Interviewer: What is the target, and where is the site?

Designer: It is enhancer of rudimentary homolog, and our nanobody is modelled against a surface of helices and loops. Every structure and effect on binding here comes from computation, not experiment.

Interviewer: The target sequence is: MSHTILLVQPTKRPEGRTYADYESVNECMEGVCKMYEEHLKRMNPNSPSITYDISQLFDFIDDLADLSCLVYRVDTQTYQPYNKDWIKEKIYVLLRRQAQQAGK

The starting nanobody is: EVQLVESGGGLVQPGRSLTLSCAASGFTFEGSAYGWYRQAPGKQRELVAAIYRGLILYIDSVRGRFTISRDNAKNSIYLQMNSLRPEDTALYYCARLEVYDDSDGVTIYWGQGTQVTVSS

Predicted complex (target, then binder):
């Protein structure tokens, strides 16, 4: 289990910085998706359901002033930082390569 | 026990449409990622479309023609396939991705598959 801290800065104003912690990297990636989904709910309050393409999520991430996470590493007992690009890749791999990984 | 049951396959002419359904049971439906995969004769199984919560991904060859959706009340996943082409001929599988609290590991549950044949 890799305790993970998500760090979010929505705009260039540091007053908007927030964080959340998760018990795993996968839960943290779910948290990123939830963040975008809440954004979509605010922009489209009358929509009965929310669906979005991965490219829309990635555009949203790119528009954040900062997004990063700290992942706990058992071997060093420290948190390793990862940036927006790493977060996007983790989400992409989860959805894109599932069959290739399972088939082995 | 997790079960995934696909239906809706068949033989259709090019340009026609089919809807595949996948009924999921034996676990909490919400919070999992689901996908439609296909395997053509002599080829490797490939992802077609995936859905996680509201997040959707398609491979390029089906974008604009296929639509994946889910119905949480019915514990079901759907694949609407429009403008079918002969190269879409394959055995189509529903898959569920389950992530466990204690690991970064992923468990994939497969259905038995439903055959789609696109031919004149």
């Amino acid at each position: 289990m890799s305790h993970t801290i998500l760090l979010v800065q929505p705009t260039k104003r540091p007053e908007g910085r927030t964080y959340a912690d998760y018990e795993s990297v996968n839960e943290c990636m779910e948290g990123v998706c939830k963040m975008y989904e809440e954004h979509l709910k605010r922009m489209n309050p009358n929509s009965p359901s929310i669906t979005y393409d991965i490219s829309q999520l990635f555009d949203f991430i790119d528009d954040l002033a900062d997004l990063s996470c700290l992942v706990y590493r058992v071997d060093t007992q420290t948190y390793q930082p990862y940036n927006k690009d790493w977060i996007k890749e983790k989400i992409y791999v989860l959805l894109r390569r599932q069959a290739q990984q399972a088939g082995k | 026990e997790v079960q995934l049951v696909e239906s809706g396959g068949g033989l259709v002419q090019p340009g026609r449409s089919l809807t595949l359904s996948c009924a999921a049971s034996g676990f909490t439906f919400e919070g999992s990622a689901y996908g439609w995969y296909r395997q053509a004769p002599g080829k490797q199984r490939e992802l077609v479309a995936a859905i996680y919560r509201g997040l959707i991904l398609y491979i390029d060859s089906v974008r604009g023609r296929f639509t994946i959706s889910r119905d949480n009340a019915k514990n079901s996943i759907y694949l609407q396939m429009n403008s079918l082409r002969p190269e879409d001929t394959a055995l189509y599988y529903c898959a569920r991705l389950e992530v466990y609290d204690d690991s970064d590991g992923v468990t994939i549950y497969w259905g038995q598959g439903t055959q789609v044949t696109v031919s004149s």

Numbering runs sequentially along each chain, not by an antibody scheme, and substitutions are always in the binder. What does leucine 55 to tyrosine do?

Designer: This CDR2 leucine rests against target Tyr52, Ile54, Leu57 and Leu95. Predicted affinity is lower, so the start stays. No reliable pose emerges; the ring may be too bulky for this hydrophobic patch.

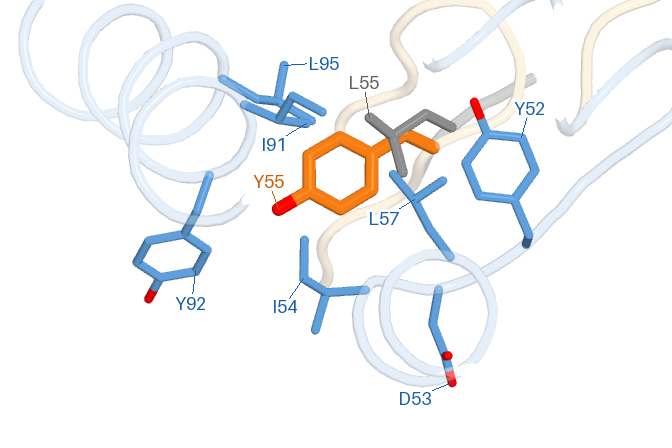
Leucine 55 to tyrosine near target Tyr52 and Leu95, with the old side chain gray, the new orange and target residues blue. Here and below, any dashes link polar atoms that lie close in one sampled model; the text counts only contacts that most of the models share.

Interviewer: And glycine 54 to arginine?

Designer: The glycine, also in CDR2, makes a backbone hydrogen bond with target Tyr52. The predicted effect is strongly positive, making this the best design so far. Arginine keeps that bond, lies along target Ser49 through Tyr52 and forms a salt bridge with Glu37, additions that plausibly explain the gain.

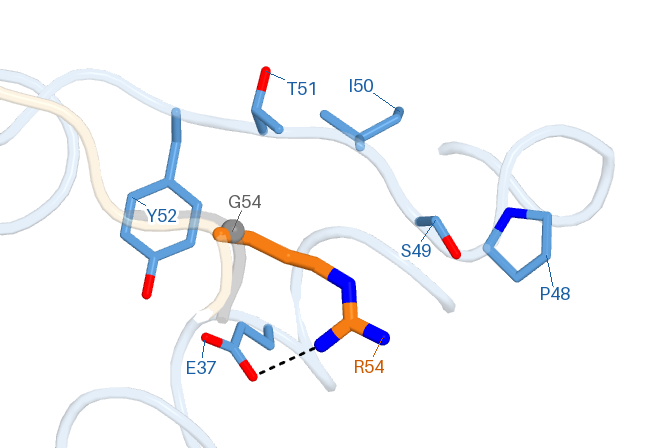
Glycine 54 to arginine beside target Glu37 and Pro48 through Tyr52.

Interviewer: What about arginine 53 to lysine with leucine 57 to methionine?

Designer: In CDR2, Arg53 forms salt bridges with target Glu30 and Glu37, while the leucine meets target Ile54, Tyr92, Leu95 and Arg96. The pair is expected to hurt badly. Both binder salt bridges to Glu37 disappear, and methionine misses Arg96; either loss could matter.

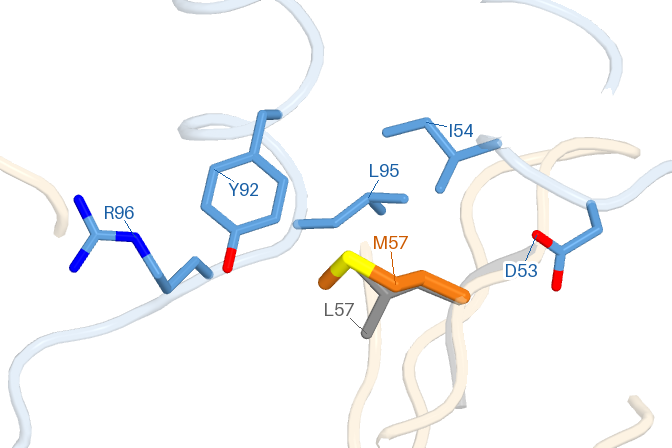
Leucine 57 to methionine among target Ile54, Tyr92, Leu95 and Arg96.

Interviewer: Leucine 55 to phenylalanine?

Designer: The leucine still occupies its hydrophobic patch. Predicted affinity is much lower, with no dependable pose. Phenylalanine lacks tyrosine's hydroxyl, which points to the ring as the problem.

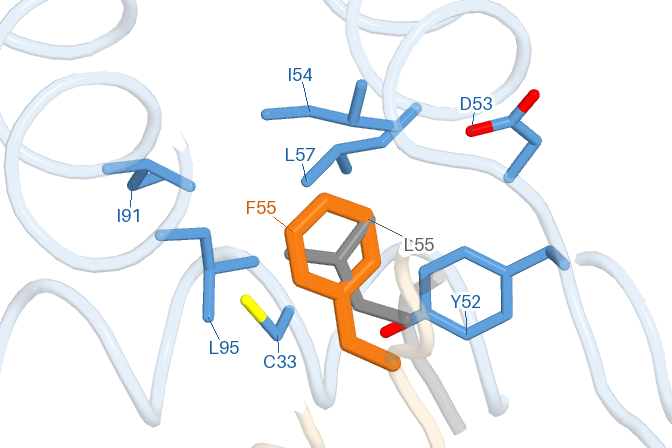
Leucine 55 to phenylalanine near target Tyr52, Ile54 and Leu95.

Interviewer: Tyrosine 52 to aspartate, plus aspartate 104 to asparagine?

Designer: The CDR2 tyrosine touches target Glu30 and Leu95; Asp104, in CDR3, has no steady partner. This candidate is predicted to be very damaging. Its placement is uncertain, but losing a ring and putting negative charge near Glu30 could both contribute.

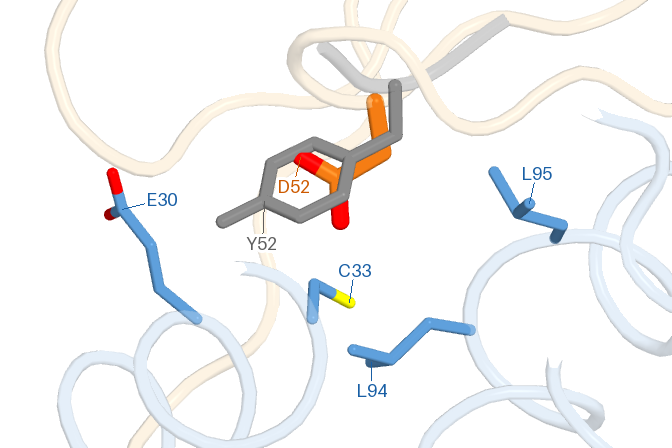
Tyrosine 52 to aspartate near target Glu30 and Leu95.

Interviewer: How about isoleucine 51 to valine with arginine 54 to isoleucine?

Designer: Ile51, in CDR2, only grazes target Leu95, whereas Arg54 engages target Glu37 and the neighbouring loop. The predicted effect is strongly negative, and the complex has no settled arrangement. Losing the salt bridge may contribute, though the substitutions cannot be separated.

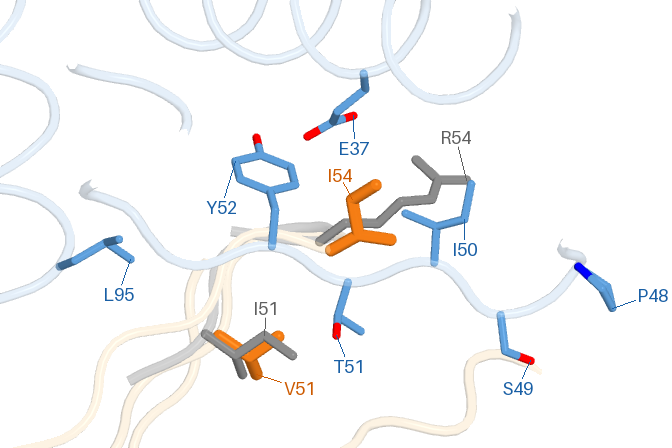
Isoleucine 51 to valine and arginine 54 to isoleucine, with target Glu37, Tyr52 and Leu95.

Interviewer: Isoleucine 56 to aspartate with aspartate 101 to serine?

Designer: Ile56, in CDR2, touches target Thr51 and pairs its backbone with target Tyr52 and Ile54; Asp101, in CDR3, touches target Ser24. Predicted affinity is far lower. No trustworthy pose shows why, though a charge beside that backbone pairing might be costly.

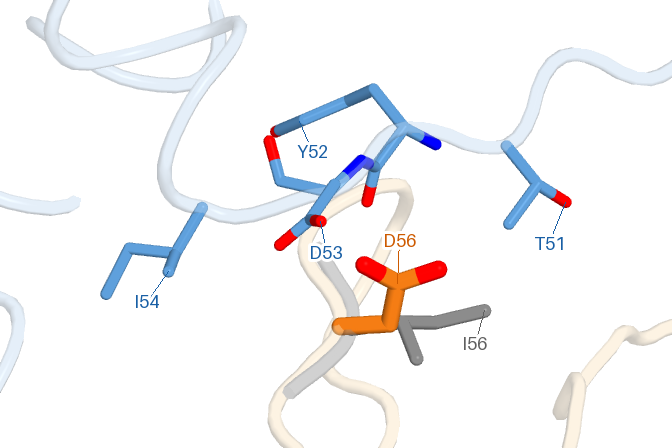
Isoleucine 56 to aspartate beside target Thr51 through Ile54.

Interviewer: Leucine 55 to tryptophan with aspartate 104 to threonine?

Designer: The leucine sits among target Tyr52, Ile54, Leu57 and Leu95, and the aspartate lacks a lasting contact. These substitutions are expected to hurt greatly. The pose is unresolved, but crowding would fit all three aromatic replacements at position 55.

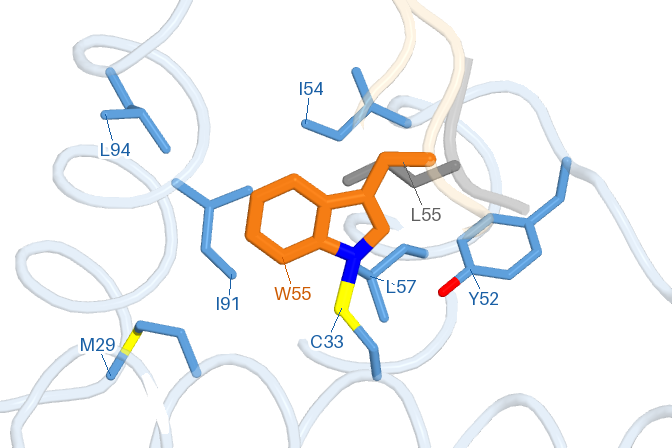
Leucine 55 to tryptophan near target Tyr52, Ile54 and Leu57.

Interviewer: Arginine 54 to asparagine with glycine 105 to glutamate?

Designer: The arginine spans target Glu37 and the loop; the CDR3 glycine has no regular partner. The predicted effect is negative. Asparagine keeps the backbone bond but loses target Glu37, Ser49 and Thr51, while glutamate merely brushes target Arg97. Asparagine's shorter, uncharged side chain may be responsible.

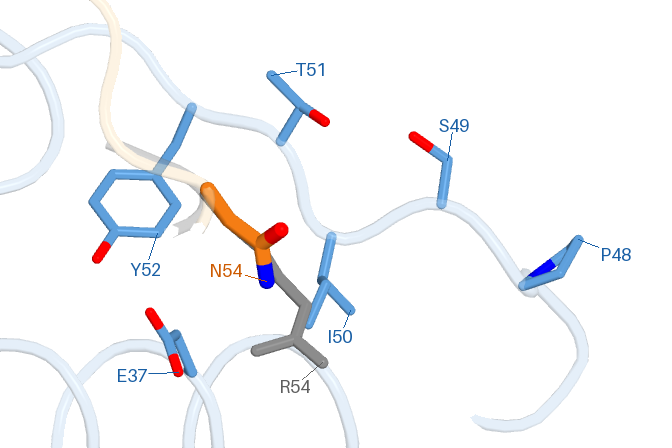
Arginine 54 to asparagine near target Glu37, Ile50 and Tyr52.

Interviewer: What happens with isoleucine 51 to phenylalanine?

Designer: The isoleucine hardly reaches target Leu95. The change is predicted to be highly damaging. Phenylalanine makes equally little contact, and binder Ile108 gains one with target Ala99, so the contacts do not explain it.

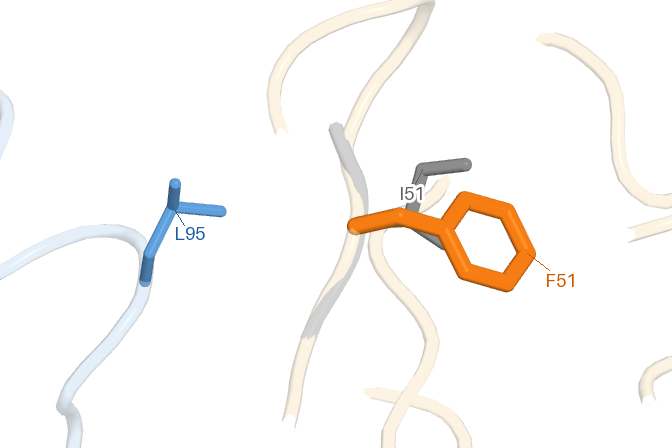
Isoleucine 51 to phenylalanine near target Leu95.

Interviewer: Leucine 55 to alanine with isoleucine 56 to threonine?

Designer: The leucine covers the hydrophobic patch, and the isoleucine lies against target Thr51. Predicted affinity is higher, and both substitutions carry forward. Alanine touches only target Tyr52, while threonine keeps the backbone pairing and adds a hydrogen bond to that tyrosine's backbone. Either the extra bond or reduced crowding could help.

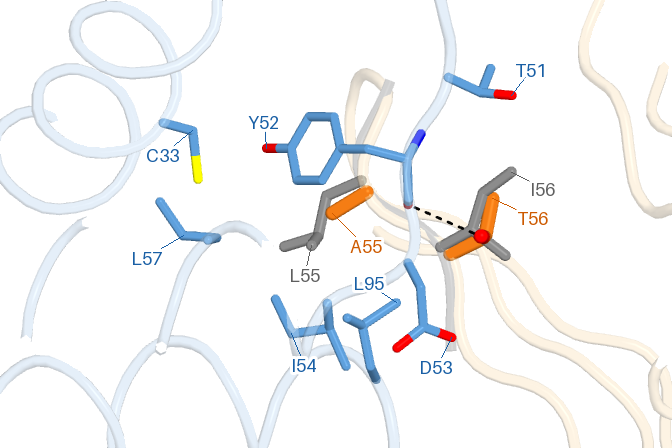
Leucine 55 to alanine and isoleucine 56 to threonine beside target Thr51 through Ile54.

Interviewer: Alanine 33 to aspartate?

Designer: This CDR1 alanine contacts target Leu94. The predicted effect is sharply negative. No convincing pose results; burying a charge against leucine is probably unfavorable.

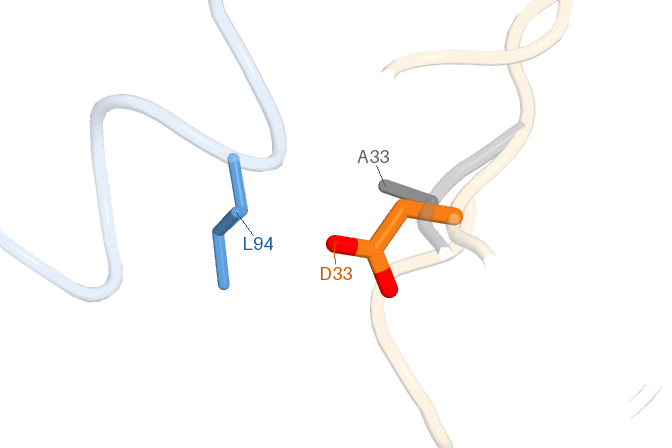
Alanine 33 to aspartate near target Leu94, laid onto the earlier design's pose.

Interviewer: Tyrosine 52 to phenylalanine with leucine 97 to glutamine?

Designer: The tyrosine now touches target Cys33, Leu94 and Leu95, and the CDR3 leucine touches target Arg97. The pair is expected to help and joins the best design so far. Phenylalanine additionally reaches target Met29 and Glu30, and glutamine hydrogen-bonds to Leu94's backbone. These gains may outweigh binder Asp101's lost contacts with target Ser24 and Val25.

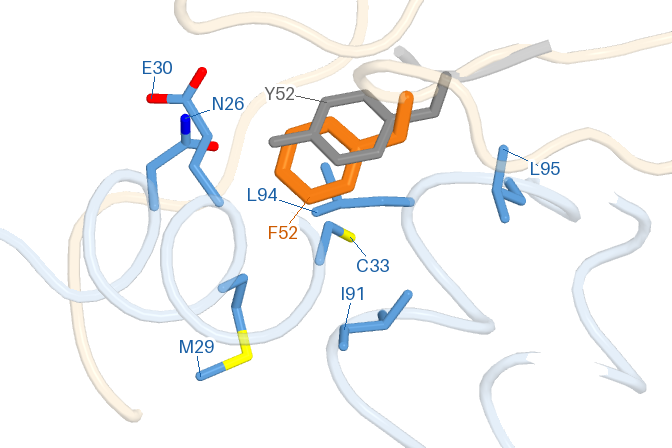
Tyrosine 52 to phenylalanine among target Met29, Glu30, Cys33, Leu94 and Leu95.

Interviewer: And alanine 33 to valine?

Designer: Alanine still rests on target Leu94. Valine is predicted to be advantageous and is kept. It meets the same leucine, presumably offering more hydrophobic surface without aspartate's charge.

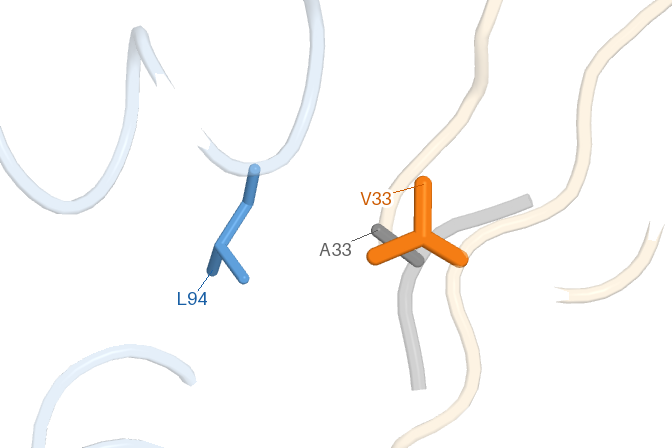
Alanine 33 to valine beside target Leu94.

Interviewer: Arginine 53 to tyrosine with tyrosine 100 to histidine?

Designer: The arginine pairs with target Glu30 and Glu37; the CDR3 tyrosine lies against target Lys104. Predicted affinity is much lower. The new tyrosine hydrogen-bonds to Glu37 but forms neither salt bridge, and histidine scarcely reaches Lys104. Both losses may count.

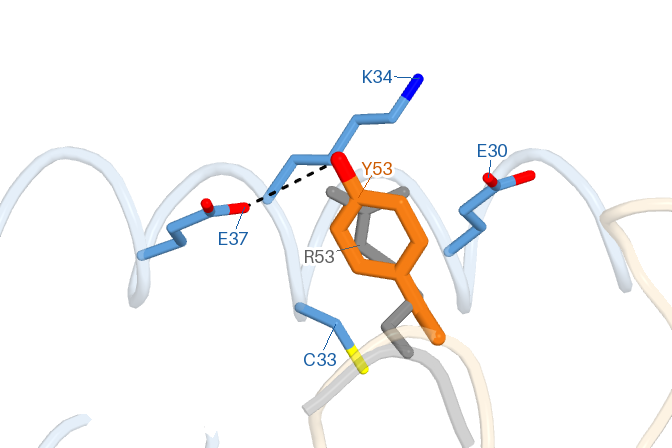
Arginine 53 to tyrosine near target Glu30, Lys34 and Glu37.

Interviewer: Arginine 54 to glycine with glycine 105 to serine?

Designer: Arg54 lies along target Glu37 and the loop, while Gly105 skims target Lys104. Predicted affinity is about unchanged, so the best design so far stays. Glycine preserves the backbone bonds to target Glu37 and Tyr52. Arginine may matter less by now because it lacks its earlier salt bridge and sits near the target's positive Lys41, though serine could also be compensating.

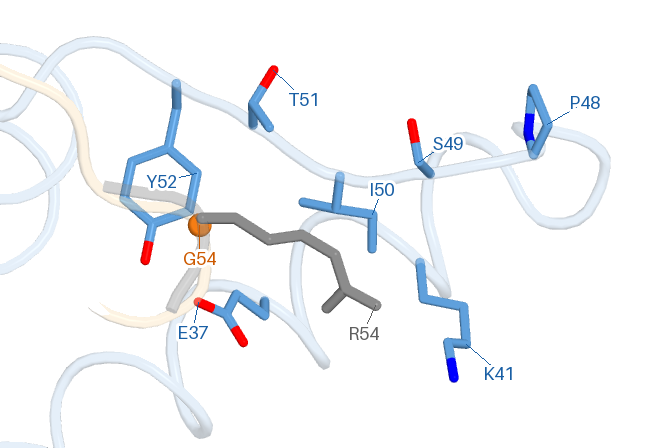
Arginine 54 to glycine near target Glu37, Lys41 and Tyr52.

Interviewer: Threonine 56 to phenylalanine with glutamine 97 to tryptophan?

Designer: Threonine bonds to the target backbone at Tyr52 and Ile54; glutamine does so at Leu94 and touches target Arg97. This candidate is expected to hurt. Both rings add contacts, but threonine's extra bond goes, binder Val33 and Phe52 lose Leu94, and Phe52 also loses target Met29. The bulk may displace its neighbours.

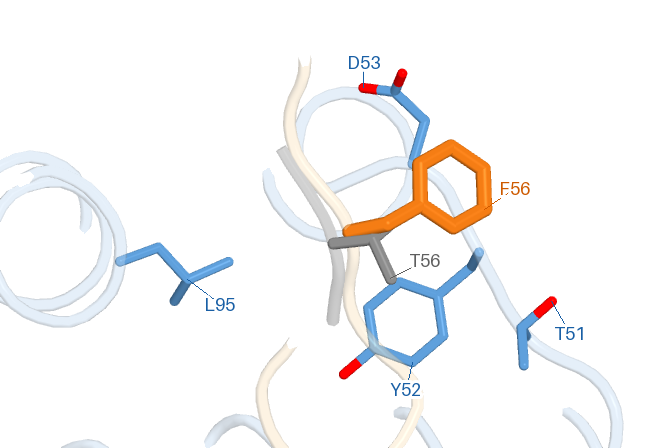
Threonine 56 to phenylalanine beside target Thr51, Tyr52 and Asp53.

Interviewer: Which candidate is best overall?

Designer: The one carrying Val33, Phe52, Arg54, Ala55, Thr56 and Gln97, with a confidently modelled interface and far higher predicted affinity than the start.

Its sequence is: EVQLVESGGGLVQPGRSLTLSCAASGFTFEGSVYGWYRQAPGKQRELVAAIFRRATLYIDSVRGRFTISRDNAKNSIYLQMNSLRPEDTALYYCARQEVYDDSDGVTIYWGQGTQVTVSS

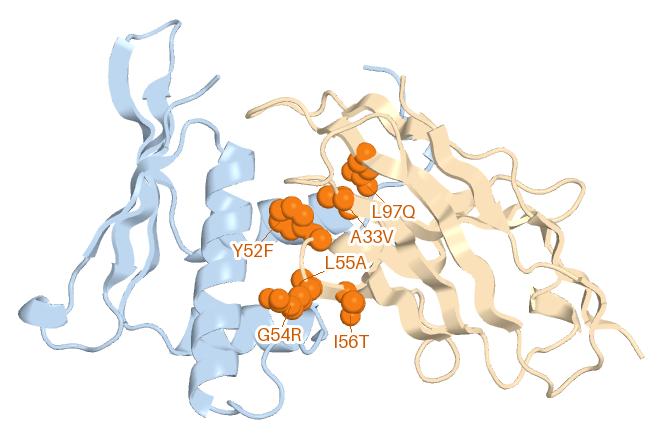
The final complex, target pale blue and binder pale orange, with side chains that differ from the start as orange spheres.

Interviewer: What does this target want from a binder?

Designer: The predictions favor an interface centred on CDR2, with binder positions 54 and 56 pairing backbones with the target around Tyr52. They favor Arg53 facing target Glu30 and Glu37, and hydrophobic binder residues Val33, Phe52 and Leu57 around target Leu94 and Leu95. Arginine at binder position 54 helps early but appears dispensable later. Small Ala55 and hydrogen-bonding Thr56 and Gln97 suit the binder too, although each arrives in a paired change.

In the binder, the predictions argue against aromatics at 55, phenylalanine at 51 and aspartate at 33. Less certainly, since the evidence comes from pairs, they disfavor aspartate at 52 or 56, large rings at 56 and 97, and replacing Arg53.